Interviewer: The target is a GGDEF domain-containing protein from Bacillus. Both sequences come first.
Target sequence: MWNAHISNAKEKNEKLSLLLIDIDYFKTINDTYGHSNGDAILKELGTILKKSARSEDIVSRNGGEEFSVILPNCSHSQAAEIAERVRKEVETHTFFISHSKKIHITVSIGVAAFPEVIHSTEELIEKADQCLYRAKHLGRNRVCTSV
Starting binder sequence: MDEDRRKDSVRFPISDFLSILQILSSLRDSREYKELAKEFRRRAEIFRKELRNARDPRQLKKAFRKFLAIALEFALLFQKVKREEKKKQ

Modelled complex:
Amino acid sequence: MWNAHISNAKEKNEKLSLLLIDIDYFKTINDTYGHSNGDAILKELGTILKKSARSEDIVSRNGGEEFSVILPNCSHSQAAEIAERVRKEVETHTFFISHSKKIHITVSIGVAAFPEVIHSTEELIEKADQCLYRAKHLGRNRVCTSV
Amino acid sequence: MDEDRRKDSVRFPISDFLSILQILSSLRDSREYKELAKEFRRRAEIFRKELRNARDPRQLKKAFRKFLAIALEFALLFQKVKREEKKKQ
């Protein structure tokens, strides 16, 4: 029943974008600095993303090194610009971990946008995941989009 | 996988998704939206069980992807609600 209501909303020319964000080489970071420092990096990244987000944006973390940002009313081109801004902010940010150590990290980002492709929200996620995979394989520290 | 690491580092952002529910439920004259918020709470609880029972990273990713799909559906609904409020003004 409620799925029918959501499907009708999709027909109304809604704009919705999704960013999937992964920390590059996070396993190596954990192996080098330990899991507690890896967790500190994850927390600091979450803070950066929430500070970069609009009030209507939804930032979430999957319990590992992957973050998602849902961007309501955001076109493909706008989402790509936001993703690149996030990528650059992370790239230039100095992360502080235990014992006053400073490290630098990068992220890879996959971007997908409704309504360019979509019969379902599952397809939006799948497309963003394909883009994230491509970003990693093209050399990491980059944004890849669905188009 | 270390259960303590998963527990401490996996502060699943259910609170962020519950913020969506609170916004939806605060809308006056919106029985339909309150019913959708109740359904979202039910699905969030199912997801919490799946997350707690996940044994490896692949299961965790699957559980998250299911919940992310629900969150996207509610984001679309929220956009509709904001648009309808604008029309009434």
The structures and binding effects discussed here are all computed rather than measured, so experiments might tell a different story. The first edit is L76I, on the binder's third helix. Does the L76I variant show enhanced affinity over the working design?

Designer: No, the predicted affinity is comparable, so L76 stays. In the working design, L76 sits against the target's L16 and F114. I76 keeps both and adds the target's I6, while a few neighboring contacts drop out, including a hydrogen bond from the binder's Q79 to the target's E14. Both side chains are greasy and equal in size, which probably explains why the swap matters so little.

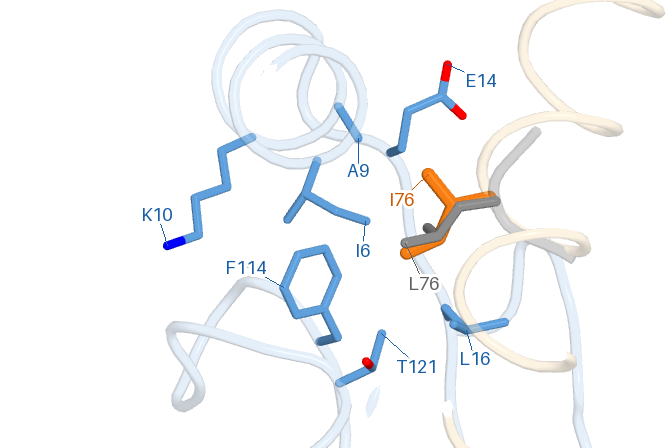
Close-up of L76I, with the old side chain in gray, the new one in orange and target residues including I6, L16 and F114 in blue. In every panel, a dashed line is a polar contact in that particular model; a bond that most other predictions lack is treated as absent in the text.

Interviewer: Next is L68P, two turns earlier on the same helix. Compare the L68P variant with the working design: which binds the target more tightly?

Designer: The working design does, by a wide margin in the predictions, and L68 stays. L68 nestles among the target's L18, S68, I70 and I125, a mostly greasy patch. With P68, the model no longer places the residue with any confidence. Proline fits poorly in the middle of a helix, so the edit probably disturbs the helix as well as removing a good side chain.

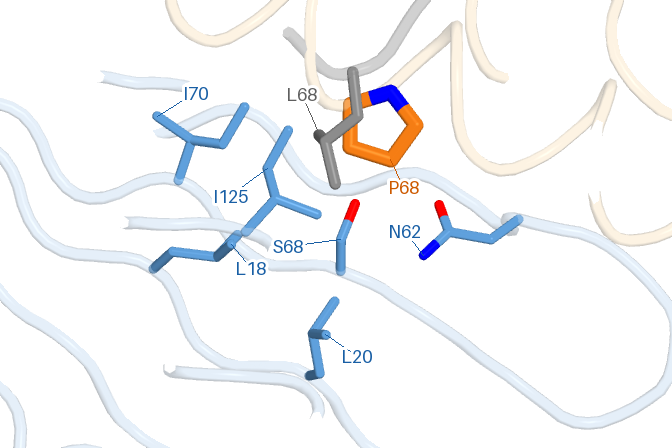
Close-up of L68P beside the target's L18, S68, I70 and I125.

Interviewer: Moving to the second helix, E32L replaces a charged residue with a greasy one. Is binding to the target diminished in the E32L variant?

Designer: No, it is predicted to be undiminished, though not improved, so E32 remains. E32 hydrogen-bonds to the target's H5. L32 cannot, but it rests against the same histidine. One kind of contact seems to stand in for the other.

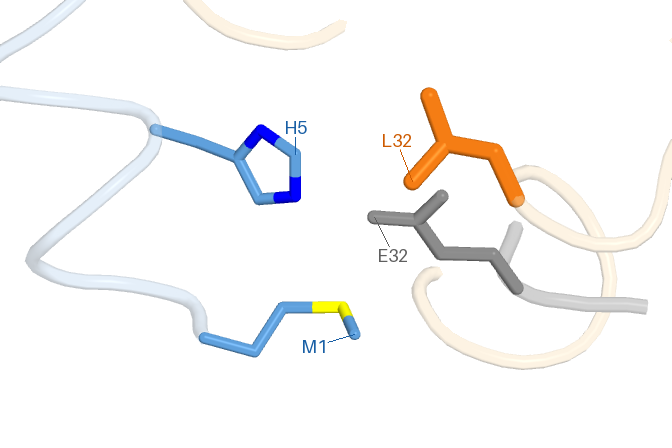
Close-up of E32L near the target's M1 and H5.

Interviewer: A69S puts a small polar residue on helix 3. Is the A69S variant a stronger or weaker binder than the working design?

Designer: Neither; the prediction puts it about on par, and A69 is kept. A69 touches the target's E122, and its backbone hydrogen-bonds to T121. S69 hydrogen-bonds to both target residues, but nearby the binder's E73 loses touch with I6 and F74 with W2. Serine is only slightly larger than alanine, so it probably fits without much strain.

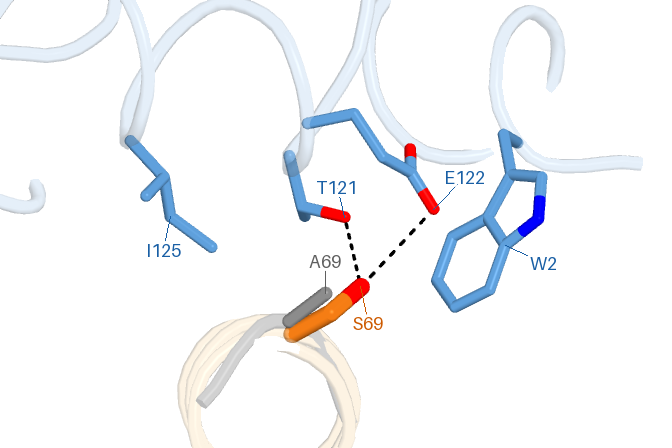
Close-up of A69S with the target's T121 and E122, and W2 and I125 nearby.

Interviewer: Two edits arrive together here: S9V on helix 1 and L72I on helix 3. Does the S9V/L72I variant show enhanced affinity over the working design?

Designer: Yes, enhanced, by a plain margin in the predictions, so both edits are carried forward. Their own contacts hardly explain it. Residue 9 only grazes the target's R61 and G63 before and after. Residue 72 touches L16, I70, T121, L124 and I125 either way. Elsewhere, the binder's R5 gains a salt bridge with the target's D39, while P13 loses its contact with S60. Since the edits came as a pair, neither can claim the credit.

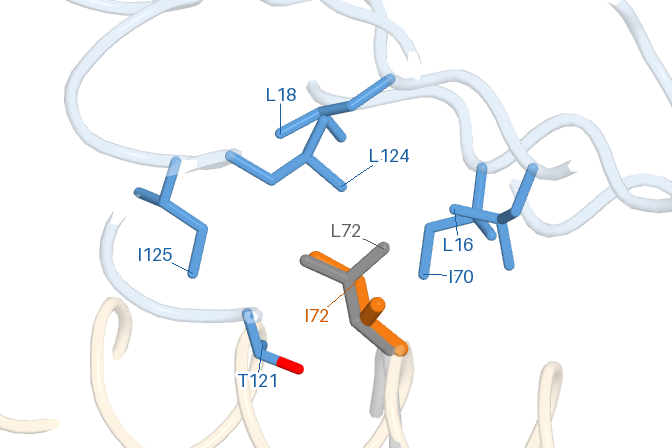
Close-up of L72I among the target's L16, I70, T121, L124 and I125.

Interviewer: F12V trims an aromatic residue on helix 1. Compare the F12V variant with the working design: which binds the target more tightly?

Designer: Neither; they look equivalent in the predictions, and F12 stays. F12 lies against the target's K50 and R61. The smaller V12 holds on to R61 but gives up K50, and the R5 salt bridge with D39 disappears too. Those losses carry no visible penalty, and the contacts don't say why.

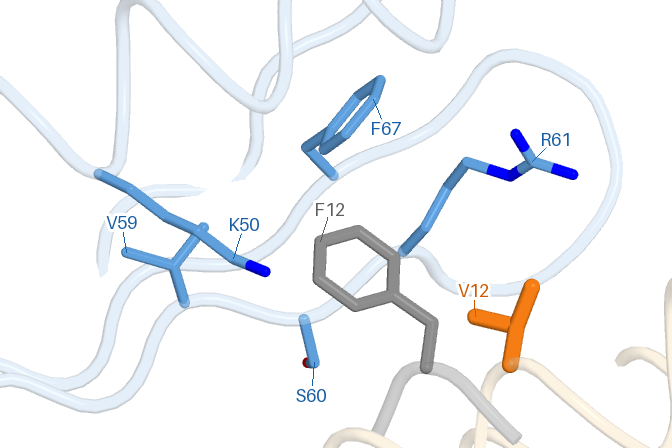
Close-up of F12V near the target's K50, V59, S60, R61 and F67.

Interviewer: R5M removes a positive charge near the start of helix 1. Is binding to the target diminished in the R5M variant?

Designer: No, it is predicted to be undiminished, but there is no gain, so R5 stays. R5 touches the target's H35 and pairs with the negative charge of D39. M5 has no lasting contact with the target, while the binder's R65 picks up I125. The lost salt bridge may have been contributing little overall.

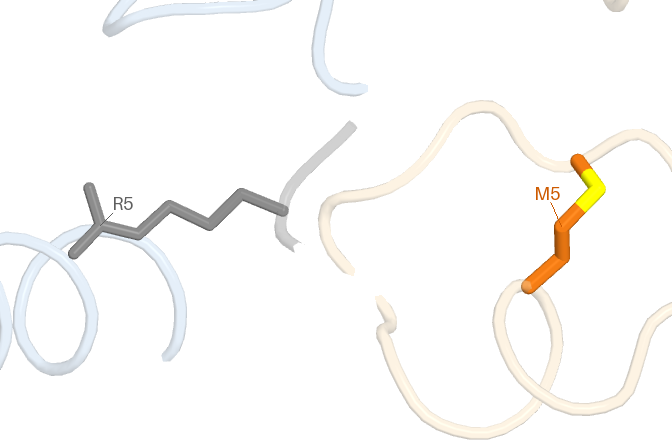
Close-up of R5M, with the old binder laid onto the new pose and no target residue close enough to be drawn.

Interviewer: L36E swaps a greasy residue for a charged one on helix 2. Is the L36E variant a stronger or weaker binder than the working design?

Designer: Neither; it is predicted to be about on par, and L36 is retained. L36 leans on the target's W2, whereas E36 moves its contact to H5. The R5 salt bridge with D39 is also lost. This spot apparently doesn't depend on a greasy side chain.

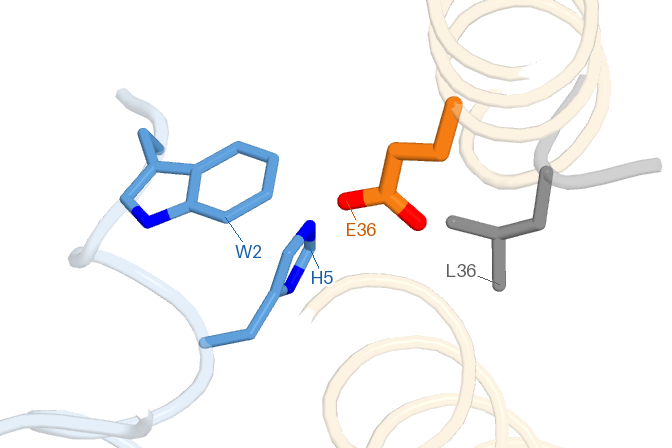
Close-up of L36E with the target's W2 and H5.

Interviewer: I72W returns to a residue edited earlier, on helix 3, and puts in a large aromatic. Does the I72W variant show enhanced affinity over the working design?

Designer: No, it is diminished, and the predicted drop is large. I72 stays. It is surrounded by the target's L16, I70, T121, L124 and I125, while W72 has no position the model trusts. Tryptophan is probably too bulky for a space that leucine and isoleucine both fill.

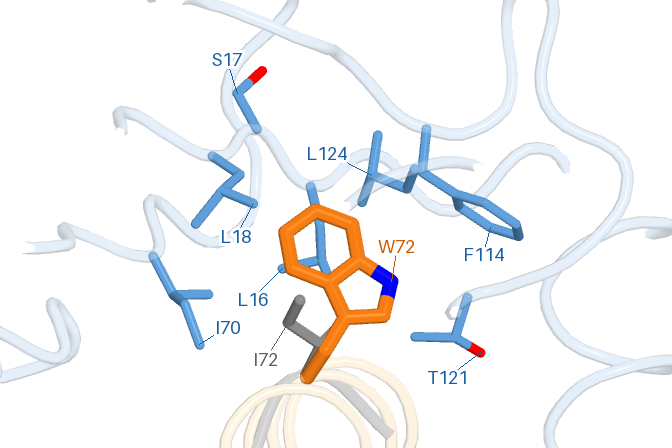
Close-up of I72W beside target residues including L16, I70, T121 and L124.

Interviewer: Q79E adds a negative charge further along helix 3. Compare the Q79E variant with the working design: which binds the target more tightly?

Designer: Neither is predicted to have an edge, so Q79 stays. Q79 hydrogen-bonds to the target's E14 and to the backbone of K15 and N73, and it also touches P72. E79 keeps P72 and a hydrogen bond to N73 but loses E14 and K15. Two negative charges would tend to repel, which may be why E14 is given up, yet what remains seems to be enough.

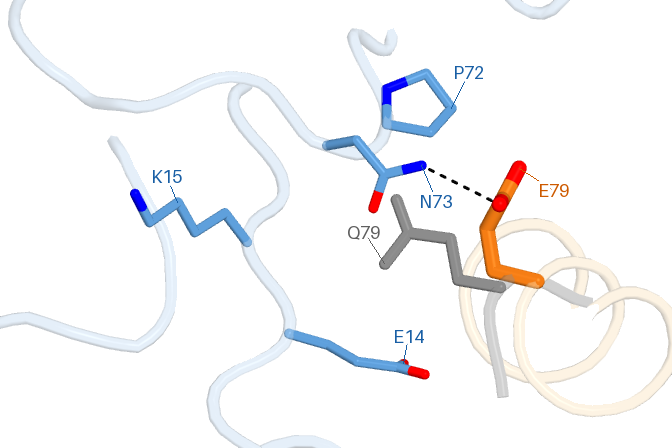
Close-up of Q79E with the target's E14, K15, P72 and N73.

Interviewer: P13Y, on helix 1, replaces proline with a large aromatic. Is binding to the target diminished in the P13Y variant?

Designer: No, it is undiminished by the prediction, and no better either, so P13 stays. In the working design, P13 makes no lasting contact. Y13 reaches the target's R61 and N62, and its side chain hydrogen-bonds to the backbone of G63. Extra contacts on paper don't always mean a better predicted binder, and nothing in them shows what offsets the gain.

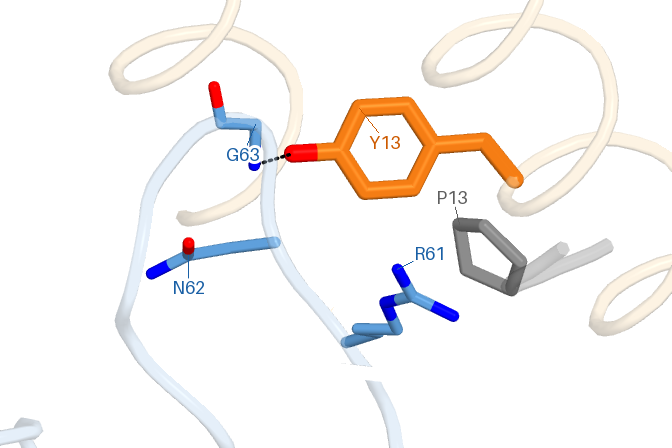
Close-up of P13Y, with the old binder laid onto the new pose, near the target's R61, N62 and G63.

Interviewer: Another pair: R5E on helix 1 and L68Y on helix 3. Is the R5E/L68Y variant a stronger or weaker binder than the working design?

Designer: Weaker, and by a lot in the predictions, so neither edit is kept. R5 had its salt bridge with the target's D39, and L68 its greasy surroundings of L18, S68, I70 and I125. Neither E5 nor Y68 is placed confidently. A negative charge facing D39 and a bulkier, more polar residue at 68 are both plausible problems, but the pair can't tell us which matters more.

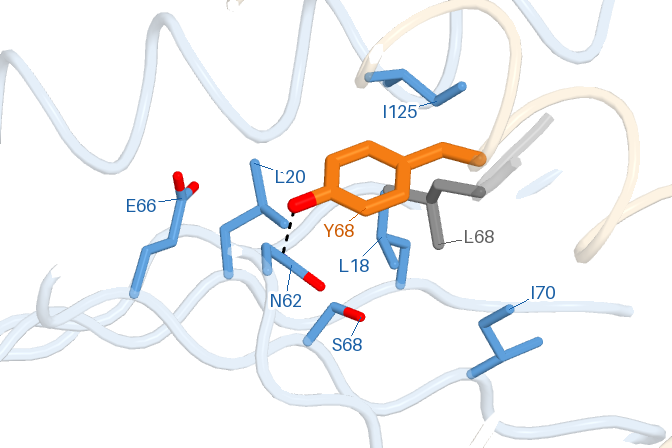
Close-up of L68Y near target residues including L18, S68, I70 and I125.

Interviewer: D16E, on helix 1, keeps the charge and lengthens the side chain. Does the D16E variant show enhanced affinity over the working design?

Designer: No, the predicted affinity is comparable, and D16 stays. At this stage D16 only brushes the target's V59 and S60, and E16 only brushes K50 and V59. With so light a touch on either side, a small change in length probably has little to act on.

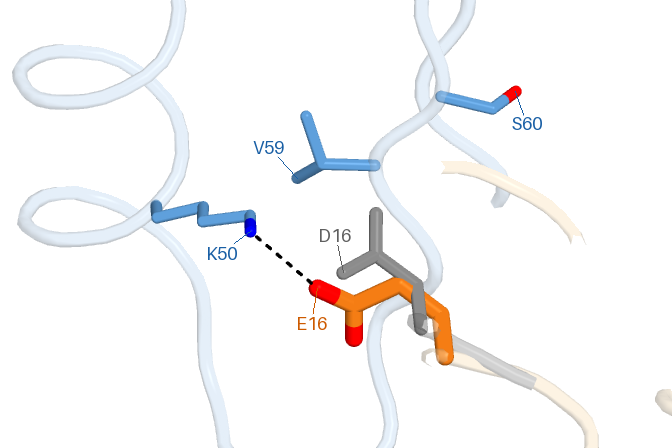
Close-up of D16E with the target's K50, V59 and S60.

Interviewer: D16A on helix 1 comes together with E39D on helix 2. Compare the D16A/E39D variant with the working design: which binds the target more tightly?

Designer: Neither; they look equivalent in the predictions, and both original residues stay. A16 grazes the target's I58, V59 and S60, much as D16 did, and D39 keeps the contact with W2 that E39 makes. The binder's F64 does let go of G63. With the main contacts so similar, a tie is unsurprising.

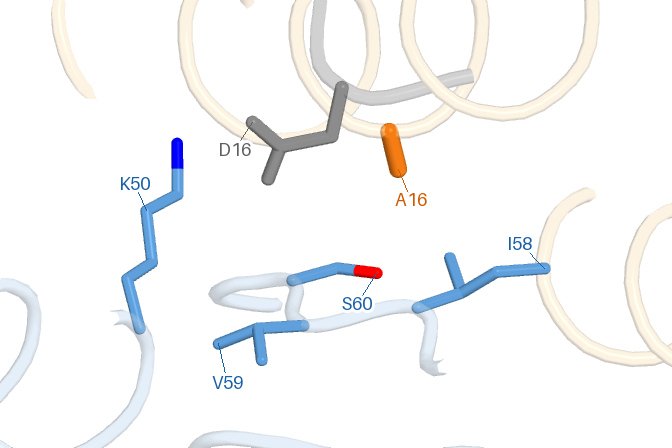
Close-up of D16A near the target's K50, I58, V59 and S60.

Interviewer: R5M appears again, joined by K61R on helix 3. Is binding to the target diminished in the R5M/K61R variant?

Designer: No, it is predicted to be undiminished, with no improvement, so neither edit is adopted. M5 loses R5's contacts with the target's H35 and D39 and has only a passing touch with R61. K61 scarcely meets the target's E66, while R61 on the binder forms a salt bridge with it. One salt bridge goes and another comes, which may roughly balance.

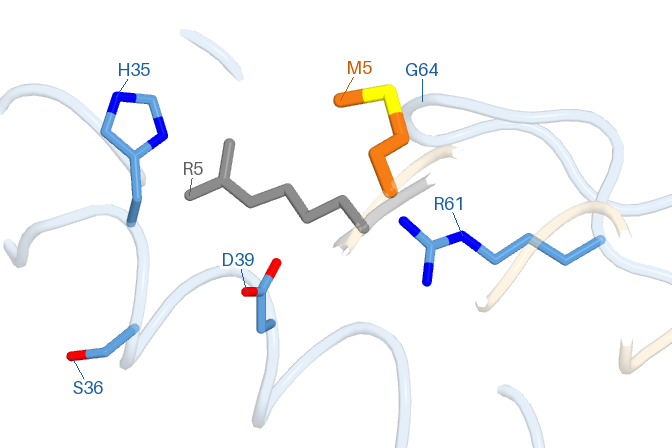
Close-up of R5M with target residues including H35, D39 and R61.

Interviewer: P13N puts a small polar residue at the helix 1 position where tyrosine was tried. Is the P13N variant a stronger or weaker binder than the working design?

Designer: Stronger, by a plain margin in the predictions, so N13 joins the working design. P13 had no steady contact. N13 meets the target's S60 and R61, and its side chain hydrogen-bonds to the backbone of R61. Next door, the binder's F12 gains G46 and V59, plus a hydrogen bond from its own backbone to K50. Y13 also made a hydrogen bond without any benefit, so the advantage may lie in asparagine's smaller size and the contacts that come with it.

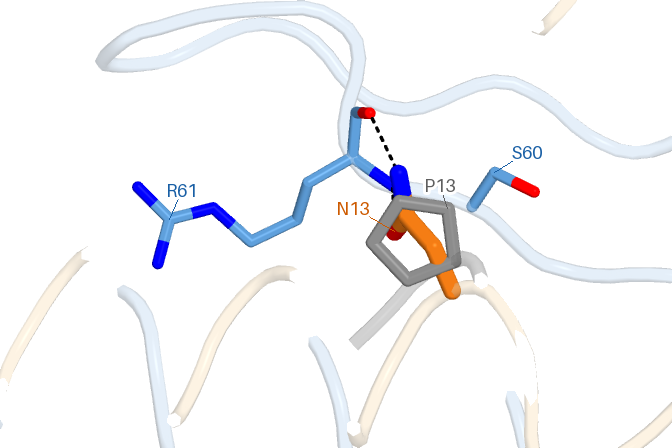
Close-up of P13N with the target's S60 and R61.

Interviewer: R5M is tried alone once more, this time with N13 in place. Does the R5M variant show enhanced affinity over the working design?

Designer: Yes, enhanced, again by a plain margin in the predictions, and M5 is carried forward. R5 touches the target's D39 and forms a salt bridge with it. M5 keeps the touch but not the salt bridge, and the binder's R43 lets go of W2. Those contacts don't explain a gain. The same edit made no difference before N13 arrived, so its effect may depend on the surroundings.

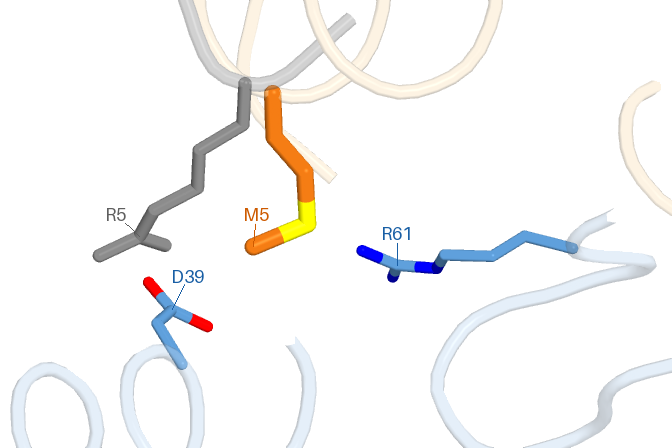
Close-up of R5M with the target's D39 and R61.

Interviewer: D16A is tested by itself, also on helix 1. Compare the D16A variant with the working design: which binds the target more tightly?

Designer: The working design, by a wide margin in the predictions, so D16 stays. D16 now forms a salt bridge with the target's K50, and its side chain hydrogen-bonds to the backbone of V59. A16 can do neither and just skims I58, V59 and S60. Nearby, F12 loses its backbone hydrogen bond to K50 and N13 its contact with S60. Losing the charge is the likely reason. When alanine tied earlier, alongside E39D, D16 wasn't making those bonds.

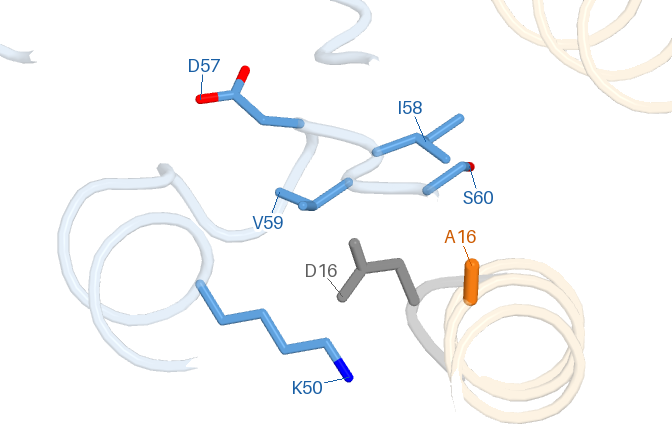
Close-up of D16A with the target's K50, I58, V59 and S60.

Interviewer: Where does that leave the best design?

Designer: It is the working design with S9V, L72I, P13N and R5M, and it is predicted to bind far better than the start.
Final binder sequence: MDEDMRKDVVRFNISDFLSILQILSSLRDSREYKELAKEFRRRAEIFRKELRNARDPRQLKKAFRKFLAIAIEFALLFQKVKREEKKKQ

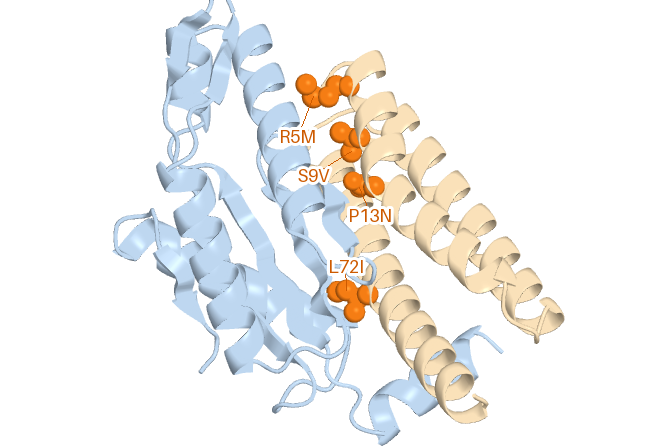
The whole final complex, with the target in pale blue, the binder in pale orange and the side chains that differ from the start as orange spheres.

Interviewer: So what does this target want from a binder?

Designer: The predictions favor two anchoring regions. On helix 3, positions 68, 72 and 76 face the target's greasy surface around L16, I70, L124 and I125. They call for mid-sized aliphatic side chains: leucine at 68, isoleucine at 72, and either one at 76. Avoid proline at 68 and tryptophan at 72. Tyrosine at 68 also looks risky, though it was only tried alongside R5E.

On helix 1, the predictions favor a small polar asparagine at 13, by the target's S60 and R61, and a negative charge at 16, opposite K50. That charge matters most once D16 is actually engaged; before N13 and M5 were in place, changes there cost nothing. Methionine at 5 helps only in the later setting, and valine at 9 is unproven by itself because it came with L72I.

Other places are more forgiving. Positions 32 and 36, near the target's H5 and W2, accept either greasy or charged residues, and 69 and 79 tolerate close substitutes. The broader lesson is to fill the greasy surface without overfilling it, match charge where the contact is real, and retest an edit when its neighbors change.